User: The target is the siderophore-interacting protein C-terminal domain-containing protein from Actinomycetes.

Target sequence: MGSKFRLPDPLPSEFIIFGDTASLSAINSLLDAIGDTPARVWLEWQRESDRDIPVHVSDTVTVTWLERINDGQLLREIAEQITCPPGAFAWVGCDGLTTRSIMQTIRGRHALPKTSIKAQAYWK

Starting nanobody, numbered sequentially: QVQLVESGGGLVQTGDSLRLSCAASGRTFSLDIMGWFRQAPGKERELVAAILVIISRTYYADFAKGRFTISRDNAKNMLYLRMSSLKPEDTAVYYCAATWNSRFFGEAGSFAYWGQGTQVTVSS

In silico complex, binder last:
């Protein structure tokens, strides 16, 4: 999987990750590379068996799988309610509209700078 | 580090209503999912209802839809299950459960913390 994403240097205080099955391979590569850095991962599924796909979790990584409804409603709601502590880095790899919406929420509502956000649409 | 204590069980008649309560204490901030499971004699523990804490999204087993309501009081760290139109087949020990790292909240194995259970018996 050819991704141009490079890890922040220095690593952030934590990663906040939004994705789905289209981005999961890239997310697993990220999780492999961040060592003990905390990460909160929110993933959409469309078929129940999508949840069987391994996520490379560790003691510092949380993962929650959510059904995709109303064109990404749950991930957008989570992005609005999530706490972004100082020094966090947001990684967003969803469909086009969901990715744009989450990126806008994180920059605006949570005031995370553009240099601490990687947002890339993986489909649509 | 999280303690869950259920209450409100008892003996009721078919058609009655009953509200179960679960007090959560300890490090309860950041819990992803809370829920109720039940176990009848000779059966496996099964999901009744769950709530995704961050956005208050509820999920119900088919047998519970239309009859049971899960809710949470965030300020008091209380989880509730209101059960109505109770039937003898609802007789079971009901457990409060919670987790911080959930792949799928419909499975008991995905939950890290459990209460001791409260007996509900519905007479015919």
């Amino acid at each position: 999987m050819g991704s141009k994403f490079r890890l922040p240097d220095p690593l952030p205080s934590e990663f906040i990750i939004f994705g789905d099955t289209a981005s999961l391979s890239a997310i697993n590569s990220l999780l492999d590379a961040i060592g003990d850095t905390p990460a909160r991962v929110w993933l959409e599924w469309q078929r129940e068996s999508d949840r069987d796909i391994p996520v490379h979790v560790s003691d510092t990584v949380t993962v929650t799988w959510l059904e995709r409804i109303n064109d990404g409603q749950l991930l957008r709601e989570i992005a609005e309610q999530i706490t972004c502590p100082p020094g966090a880095f947001a990684w967003v790899g969803c469909d086009g509209l969901t990715t744009r919406s989450i990126m806008q929420t994180i920059r605006g509502r949570h005031a995370l700078p553009k240099t601490s956000i990687k947002a890339q649409a993986y489909w649509k | 580090q999280v303690q869950l204590v259920e209450s409100g069980g008892g003996l009721v008649q078919t058609g009655d209503s009953l509200r179960l309560s679960c007090a959560a204490s300890g490090r309860t901030f950041s819990l992803d999912i809370m829920g109720w499971f039940r176990q009848a004699p000779g059966k496996e523990r099964e999901l009744v209802a769950a709530i995704l804490v961050i956005i208050s999204r509820t999920y119900y087993a088919d047998f519970a839809k239309g009859r049971f309501t899960i809710s949470r009081d965030n300020a008091k760290n209380m989880l509730y299950l209101r059960m109505s139109s109770l039937k003898p087949e609802d007789t079971a020990v009901y457990y409060c459960a919670a987790t911080w790292n959930s792949r799928f909240f419909g499975e008991a194995g995905s939950f890290a913390y459990w209460g001791q259970g409260t007996q509900v018996t519905v007479s015919s």

Every structure and outcome here is computed, and none is measured. Is D32L predicted to improve recognition of the target?

Expert: No; predicted recognition is essentially unaffected. In CDR1, D32 hydrogen-bonds to target T64. Leucine cannot make that bond and rests against target W42 instead, while binder I55 picks up target Q81. The new packing may offset the lost bond. The starting design remains the reference for comparison.

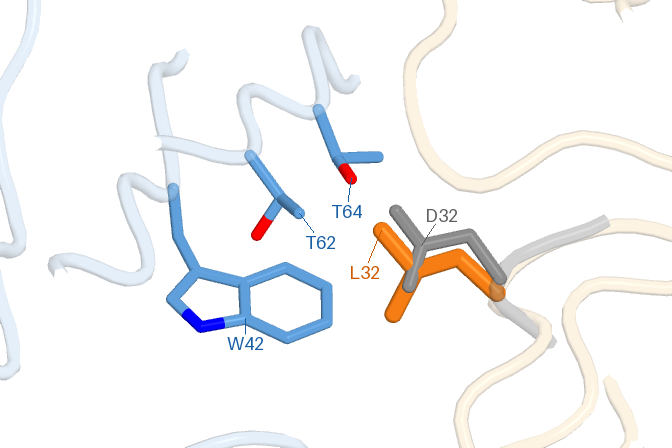
D32L beside target W42, T62 and T64, with the old side chain gray, the new one orange and target residues blue. Throughout, dashed lines are the polar contacts of just the one model drawn; a bond that most other predictions lack is treated as absent in the text.

User: Is modelled binding worse or better with R57G/F104L?

Expert: Far worse, so the reference stands. R57 in CDR2 lies against target L74, and F104 in CDR3 against target R51. Both swaps remove side-chain surface, but the mutant cannot be placed on the target reliably, and neither swap can be blamed alone.

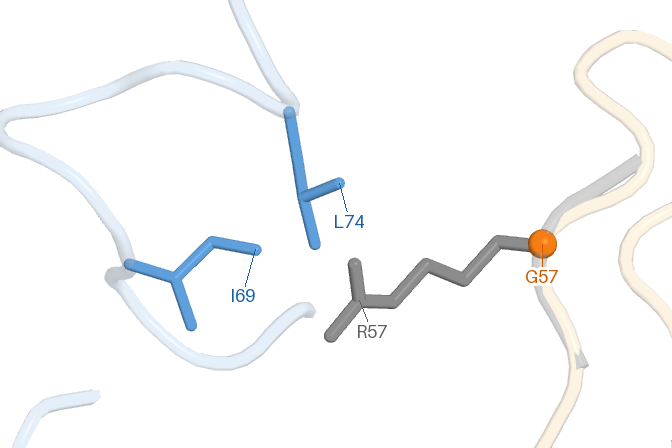
R57G overlaid on the reference's pose, near target I69 and L74.

User: What's the likely effect of D32N?

Expert: Likely a gain in binding. Asparagine keeps the hydrogen bond to target T64 while shedding the charge. Binder I55 gains contact with target Q81, and binder S102 pairs backbone to backbone with target W65. Since leucine brings no gain, the benefit may lie in being both neutral and able to hydrogen-bond. This mutant becomes the reference.

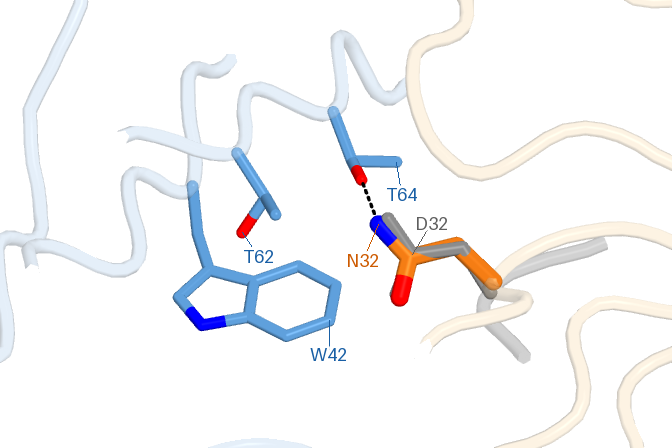
D32N with target W42, T62 and T64.

User: Does F105M improve recognition in the predictions?

Expert: No, predicted recognition stays about level. F105 in CDR3 only grazes target W65 and L66, and methionine just brushes L66. One lightly engaged hydrophobic side chain seems to stand in for another, and the reference keeps F105.

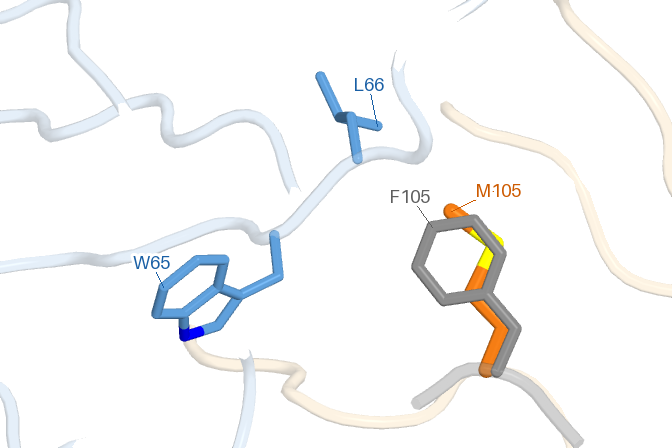
F105M next to target W65 and L66.

User: Is binding expected to be worse or better with W100G?

Expert: Better, in the model. W100 in CDR3 leans on target T62, whereas glycine only skims the target strand from T62 to T64. Binder N101 gains packing against target T62, and binder R103 against target R51. Removing the bulky ring may let the loop settle along the strand. The swap joins the reference.

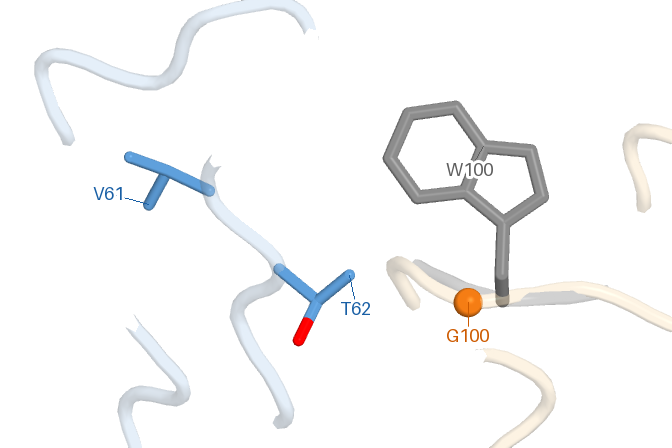
W100G near target V61 and T62.

User: What would G100S/F104L probably do?

Expert: Probably make no real change to binding. Serine sits against target T62, a firmer contact than glycine's, and leucine takes over phenylalanine's packing on target R51. Neither swap is kept. Leucine's acceptability here casts suspicion on R57G in the earlier pair, although the backgrounds differ and the swaps here could offset each other.

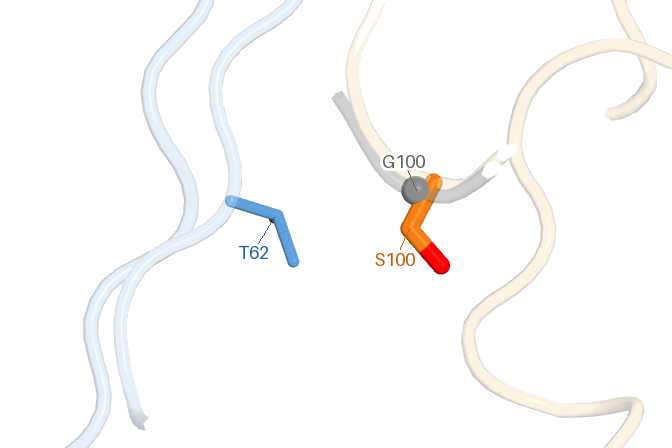
G100S beside target T62.

User: Should N101S give improved recognition?

Expert: Yes, recognition is predicted to improve. Both asparagine and serine at this CDR3 position hydrogen-bond to the backbone of target V63, but the packing moves from target T62 to V63 itself. The shorter side chain plausibly makes the same bond with a snugger fit. S101 is carried into the reference.

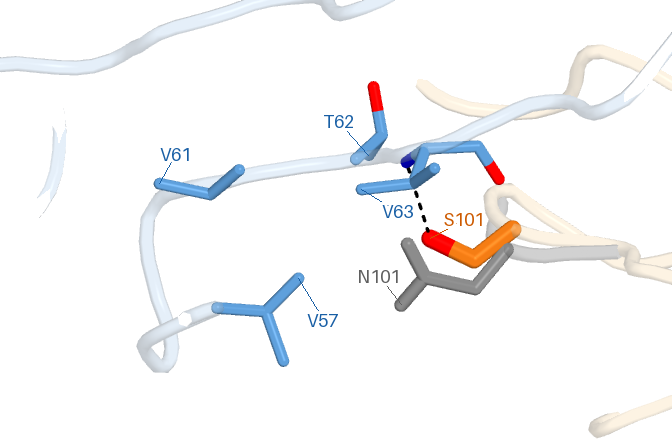
N101S with target V57, V61, T62 and V63.

User: Does computed binding get worse or better with F104Y/G106P?

Expert: Computed binding gets better, making this the new reference. Tyrosine still lies on target R51 and adds a hydrogen bond to target D52, which loses its salt bridge with binder R103. Neither glycine nor proline at 106 steadily touches the target, though proline may stiffen CDR3.

The backbones of binder G100 and F105 also gain hydrogen bonds to target T64 and R51, respectively, and binder L52 reaches target W42. The credit belongs to the pair, since neither swap appears alone.

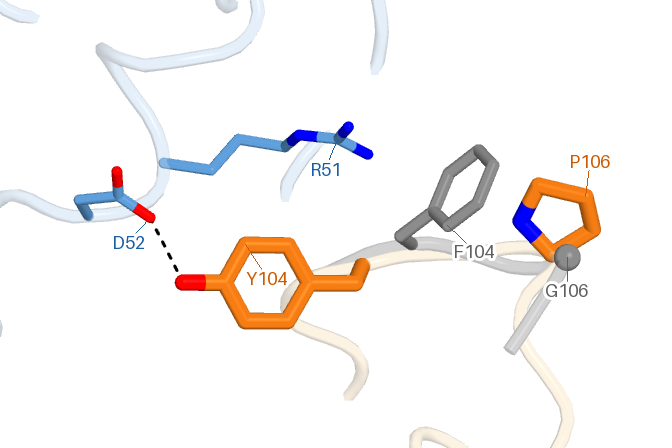
F104Y/G106P with target R51 and D52.

User: What's the likely effect of N32Y?

Expert: Likely a large loss in binding. N32 touches target W42 and hydrogen-bonds to target T64. Tyrosine packs against target R40 and W42 without that bond, and the nanobody shifts. Binder G100 and S101 lose their hydrogen bonds to the strand, and binder L52 leaves W42.

New contacts, binder Y104 with target W65 and a salt bridge from binder E107 to target R51, do not make up for it. The ring is probably too large here, and N32 stays.

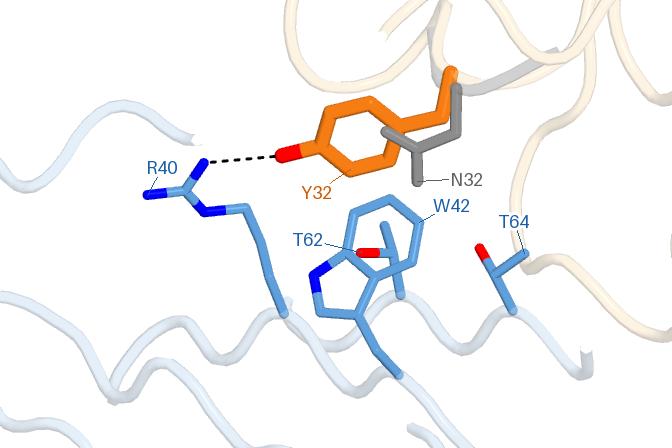
N32Y among target R40, W42, T62 and T64.

User: Is I54S predicted to improve recognition?

Expert: No, predicted recognition worsens sharply. I54 in CDR2 nestles against target I78, Q81 and I82. Serine makes only glancing contact with target W42, I78 and Q81, and binder L52 loses W42. A small polar side chain apparently leaves this largely hydrophobic patch unfilled. The reference retains I54.

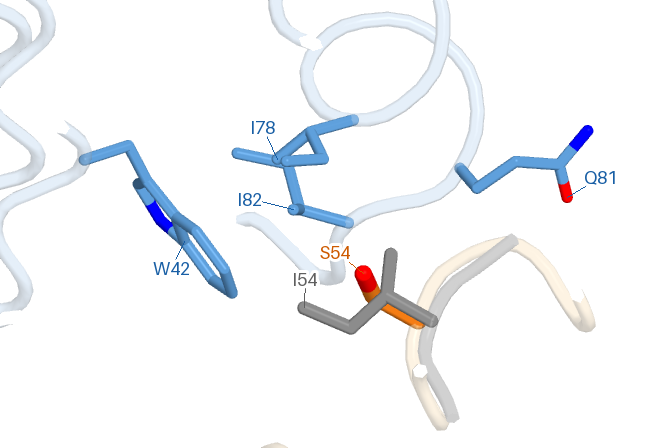
I54S facing target W42, I78, Q81 and I82.

User: Is modelled binding worse or better with R103L?

Expert: Worse, so R103 stays. This CDR3 arginine lies against target R51 and W65. Leucine keeps W65 and adds target V63 but lets go of R51, and binder G100 loses its backbone bond to target T64. Arginine's longer reach may help hold the loop in place.

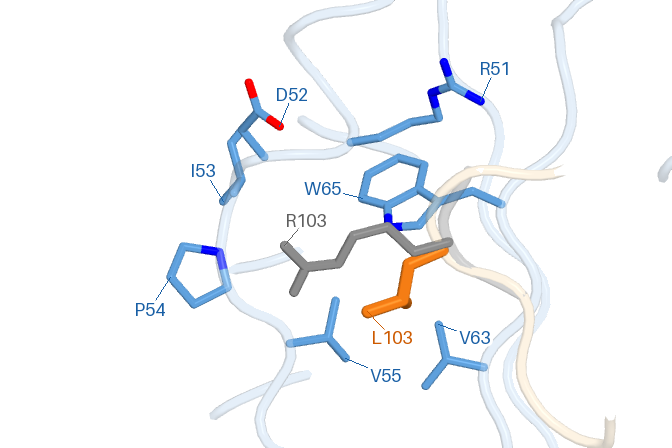
R103L with target R51, D52, I53, P54, V55, V63 and W65.

User: What can be expected from L52D/R57S?

Expert: A large predicted loss in binding, leaving the reference unchanged. In CDR2, L52 contacts target W42 and L66, and R57 covers target L74. The mutant has no dependable docked position, so its new contacts are unknown. A charge among hydrophobic residues and a shortened side chain at 57 could each be costly.

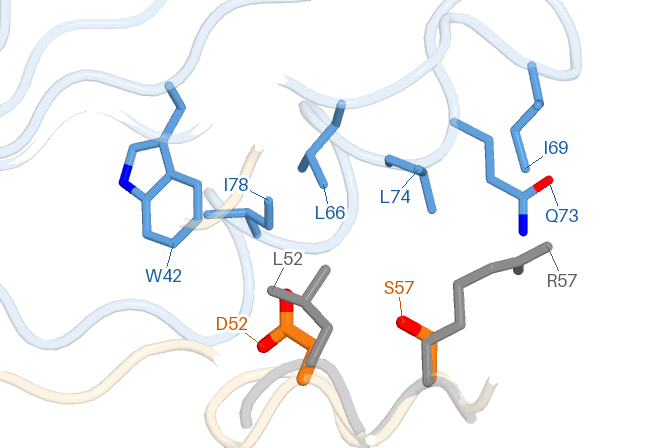
L52D/R57S superimposed on the reference's pose, with target W42, L66, I69, Q73, L74 and I78.

User: Does F105Y improve predicted recognition?

Expert: No, predicted recognition worsens, and F105 is retained. Its backbone hydrogen-bonds to target R51, whereas tyrosine loses that bond and only brushes target R51 and L66. Binder L52 and S101 also lose their packing on target W42 and V63, respectively. Methionine is tolerated in an earlier background, so the hydroxyl may be the trouble, though the contacts do not show why.

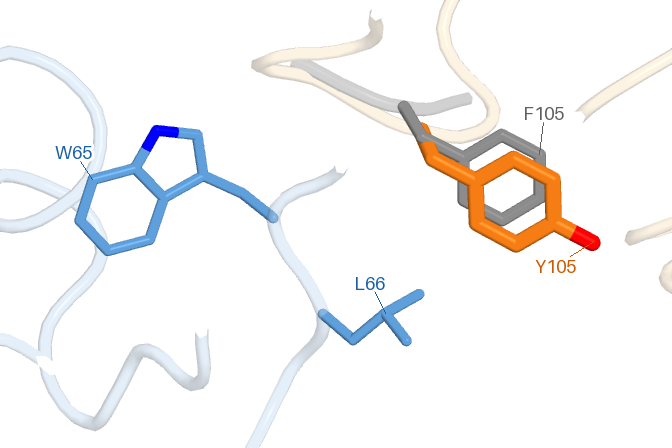
F105Y beside target W65 and L66.

User: Is binding predicted to be worse or better with S101R?

Expert: Much worse in the prediction, so S101 stays. Serine tucks against target V63 and bonds to its backbone. Arginine reaches out to the backbone of target S58 and forms a salt bridge with target D59.

The backbones of binder R101 and R103 now pair with target V63, displacing binder S102, and R103 also engages target T64. Binder G100 loses T64, and binder L52 loses target W42. The new bonds seem to come at the price of the loop's alignment along the strand.

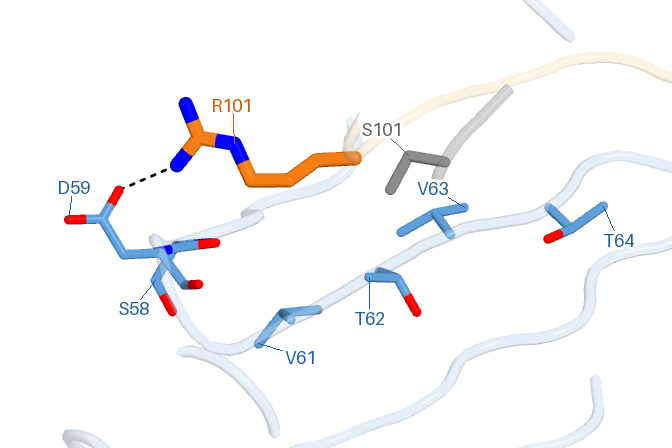
S101R with target S58, D59, V61, T62, V63 and T64.

User: What's the likely effect of I54H/R57Q?

Expert: Likely a large loss in binding, and the pair is dropped. Histidine gives up isoleucine's contacts with target I78, Q81 and I82 and touches target W42 instead, which binder L52 loses. Glutamine still rests on target L74, as arginine does. That points toward position 54, consistent with I54S, but R57Q may contribute.

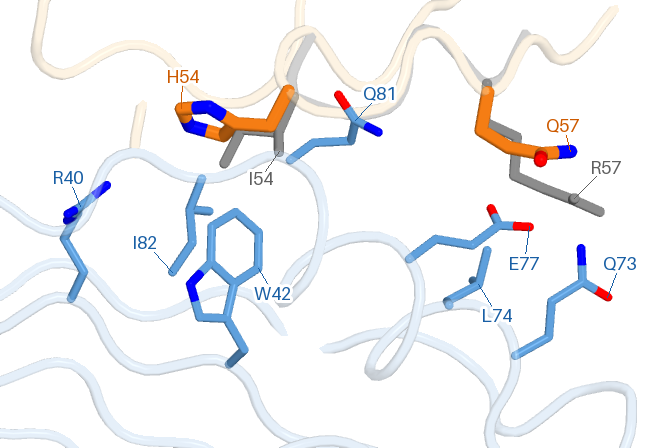
I54H/R57Q with target R40, W42, Q73, L74, E77, Q81 and I82.

User: Which design comes out best, and what does this target want?

Expert: The best carries D32N/W100G/N101S/F104Y/G106P. It is predicted to bind far better than the starting nanobody, with a confidently modelled interface.

Final sequence: QVQLVESGGGLVQTGDSLRLSCAASGRTFSLNIMGWFRQAPGKERELVAAILVIISRTYYADFAKGRFTISRDNAKNMLYLRMSSLKPEDTAVYYCAATGSSRYFPEAGSFAYWGQGTQVTVSS

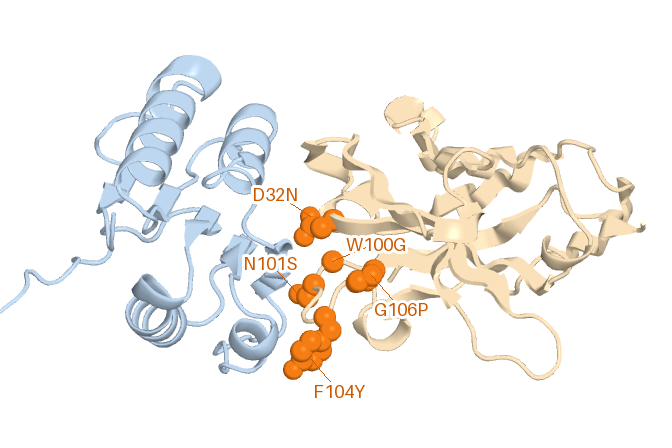
The final complex, with the target pale blue, the binder pale orange and side chains that differ from the start as orange spheres.

The predictions favor a CDR3 that runs closely along the target strand from V63 to W65. That means small residues at binder 100 and 101, with S102 pairing through its backbone. Further along, they favor R103 spanning target R51 and W65, Y104 reaching target R51 and D52 (supported together with P106), and a nonpolar residue at 105.

In CDR1, they favor a compact, neutral hydrogen-bonding residue at 32, facing target T64. In CDR2, they favor hydrophobic cover: L52 on target W42 and L66, and I54 and I55 on the target surface from E77 to I82. The evidence is clearest for I54. A long side chain at 57 covers target L74, though its contribution is never isolated.

The predictions argue against bulk at binder 32, 100 or 101, polar replacements at 52 or 54, leucine at 103 and tyrosine at 105. Above all, they disfavor new contacts, even salt bridges, that pull CDR3 out of line with the target strand.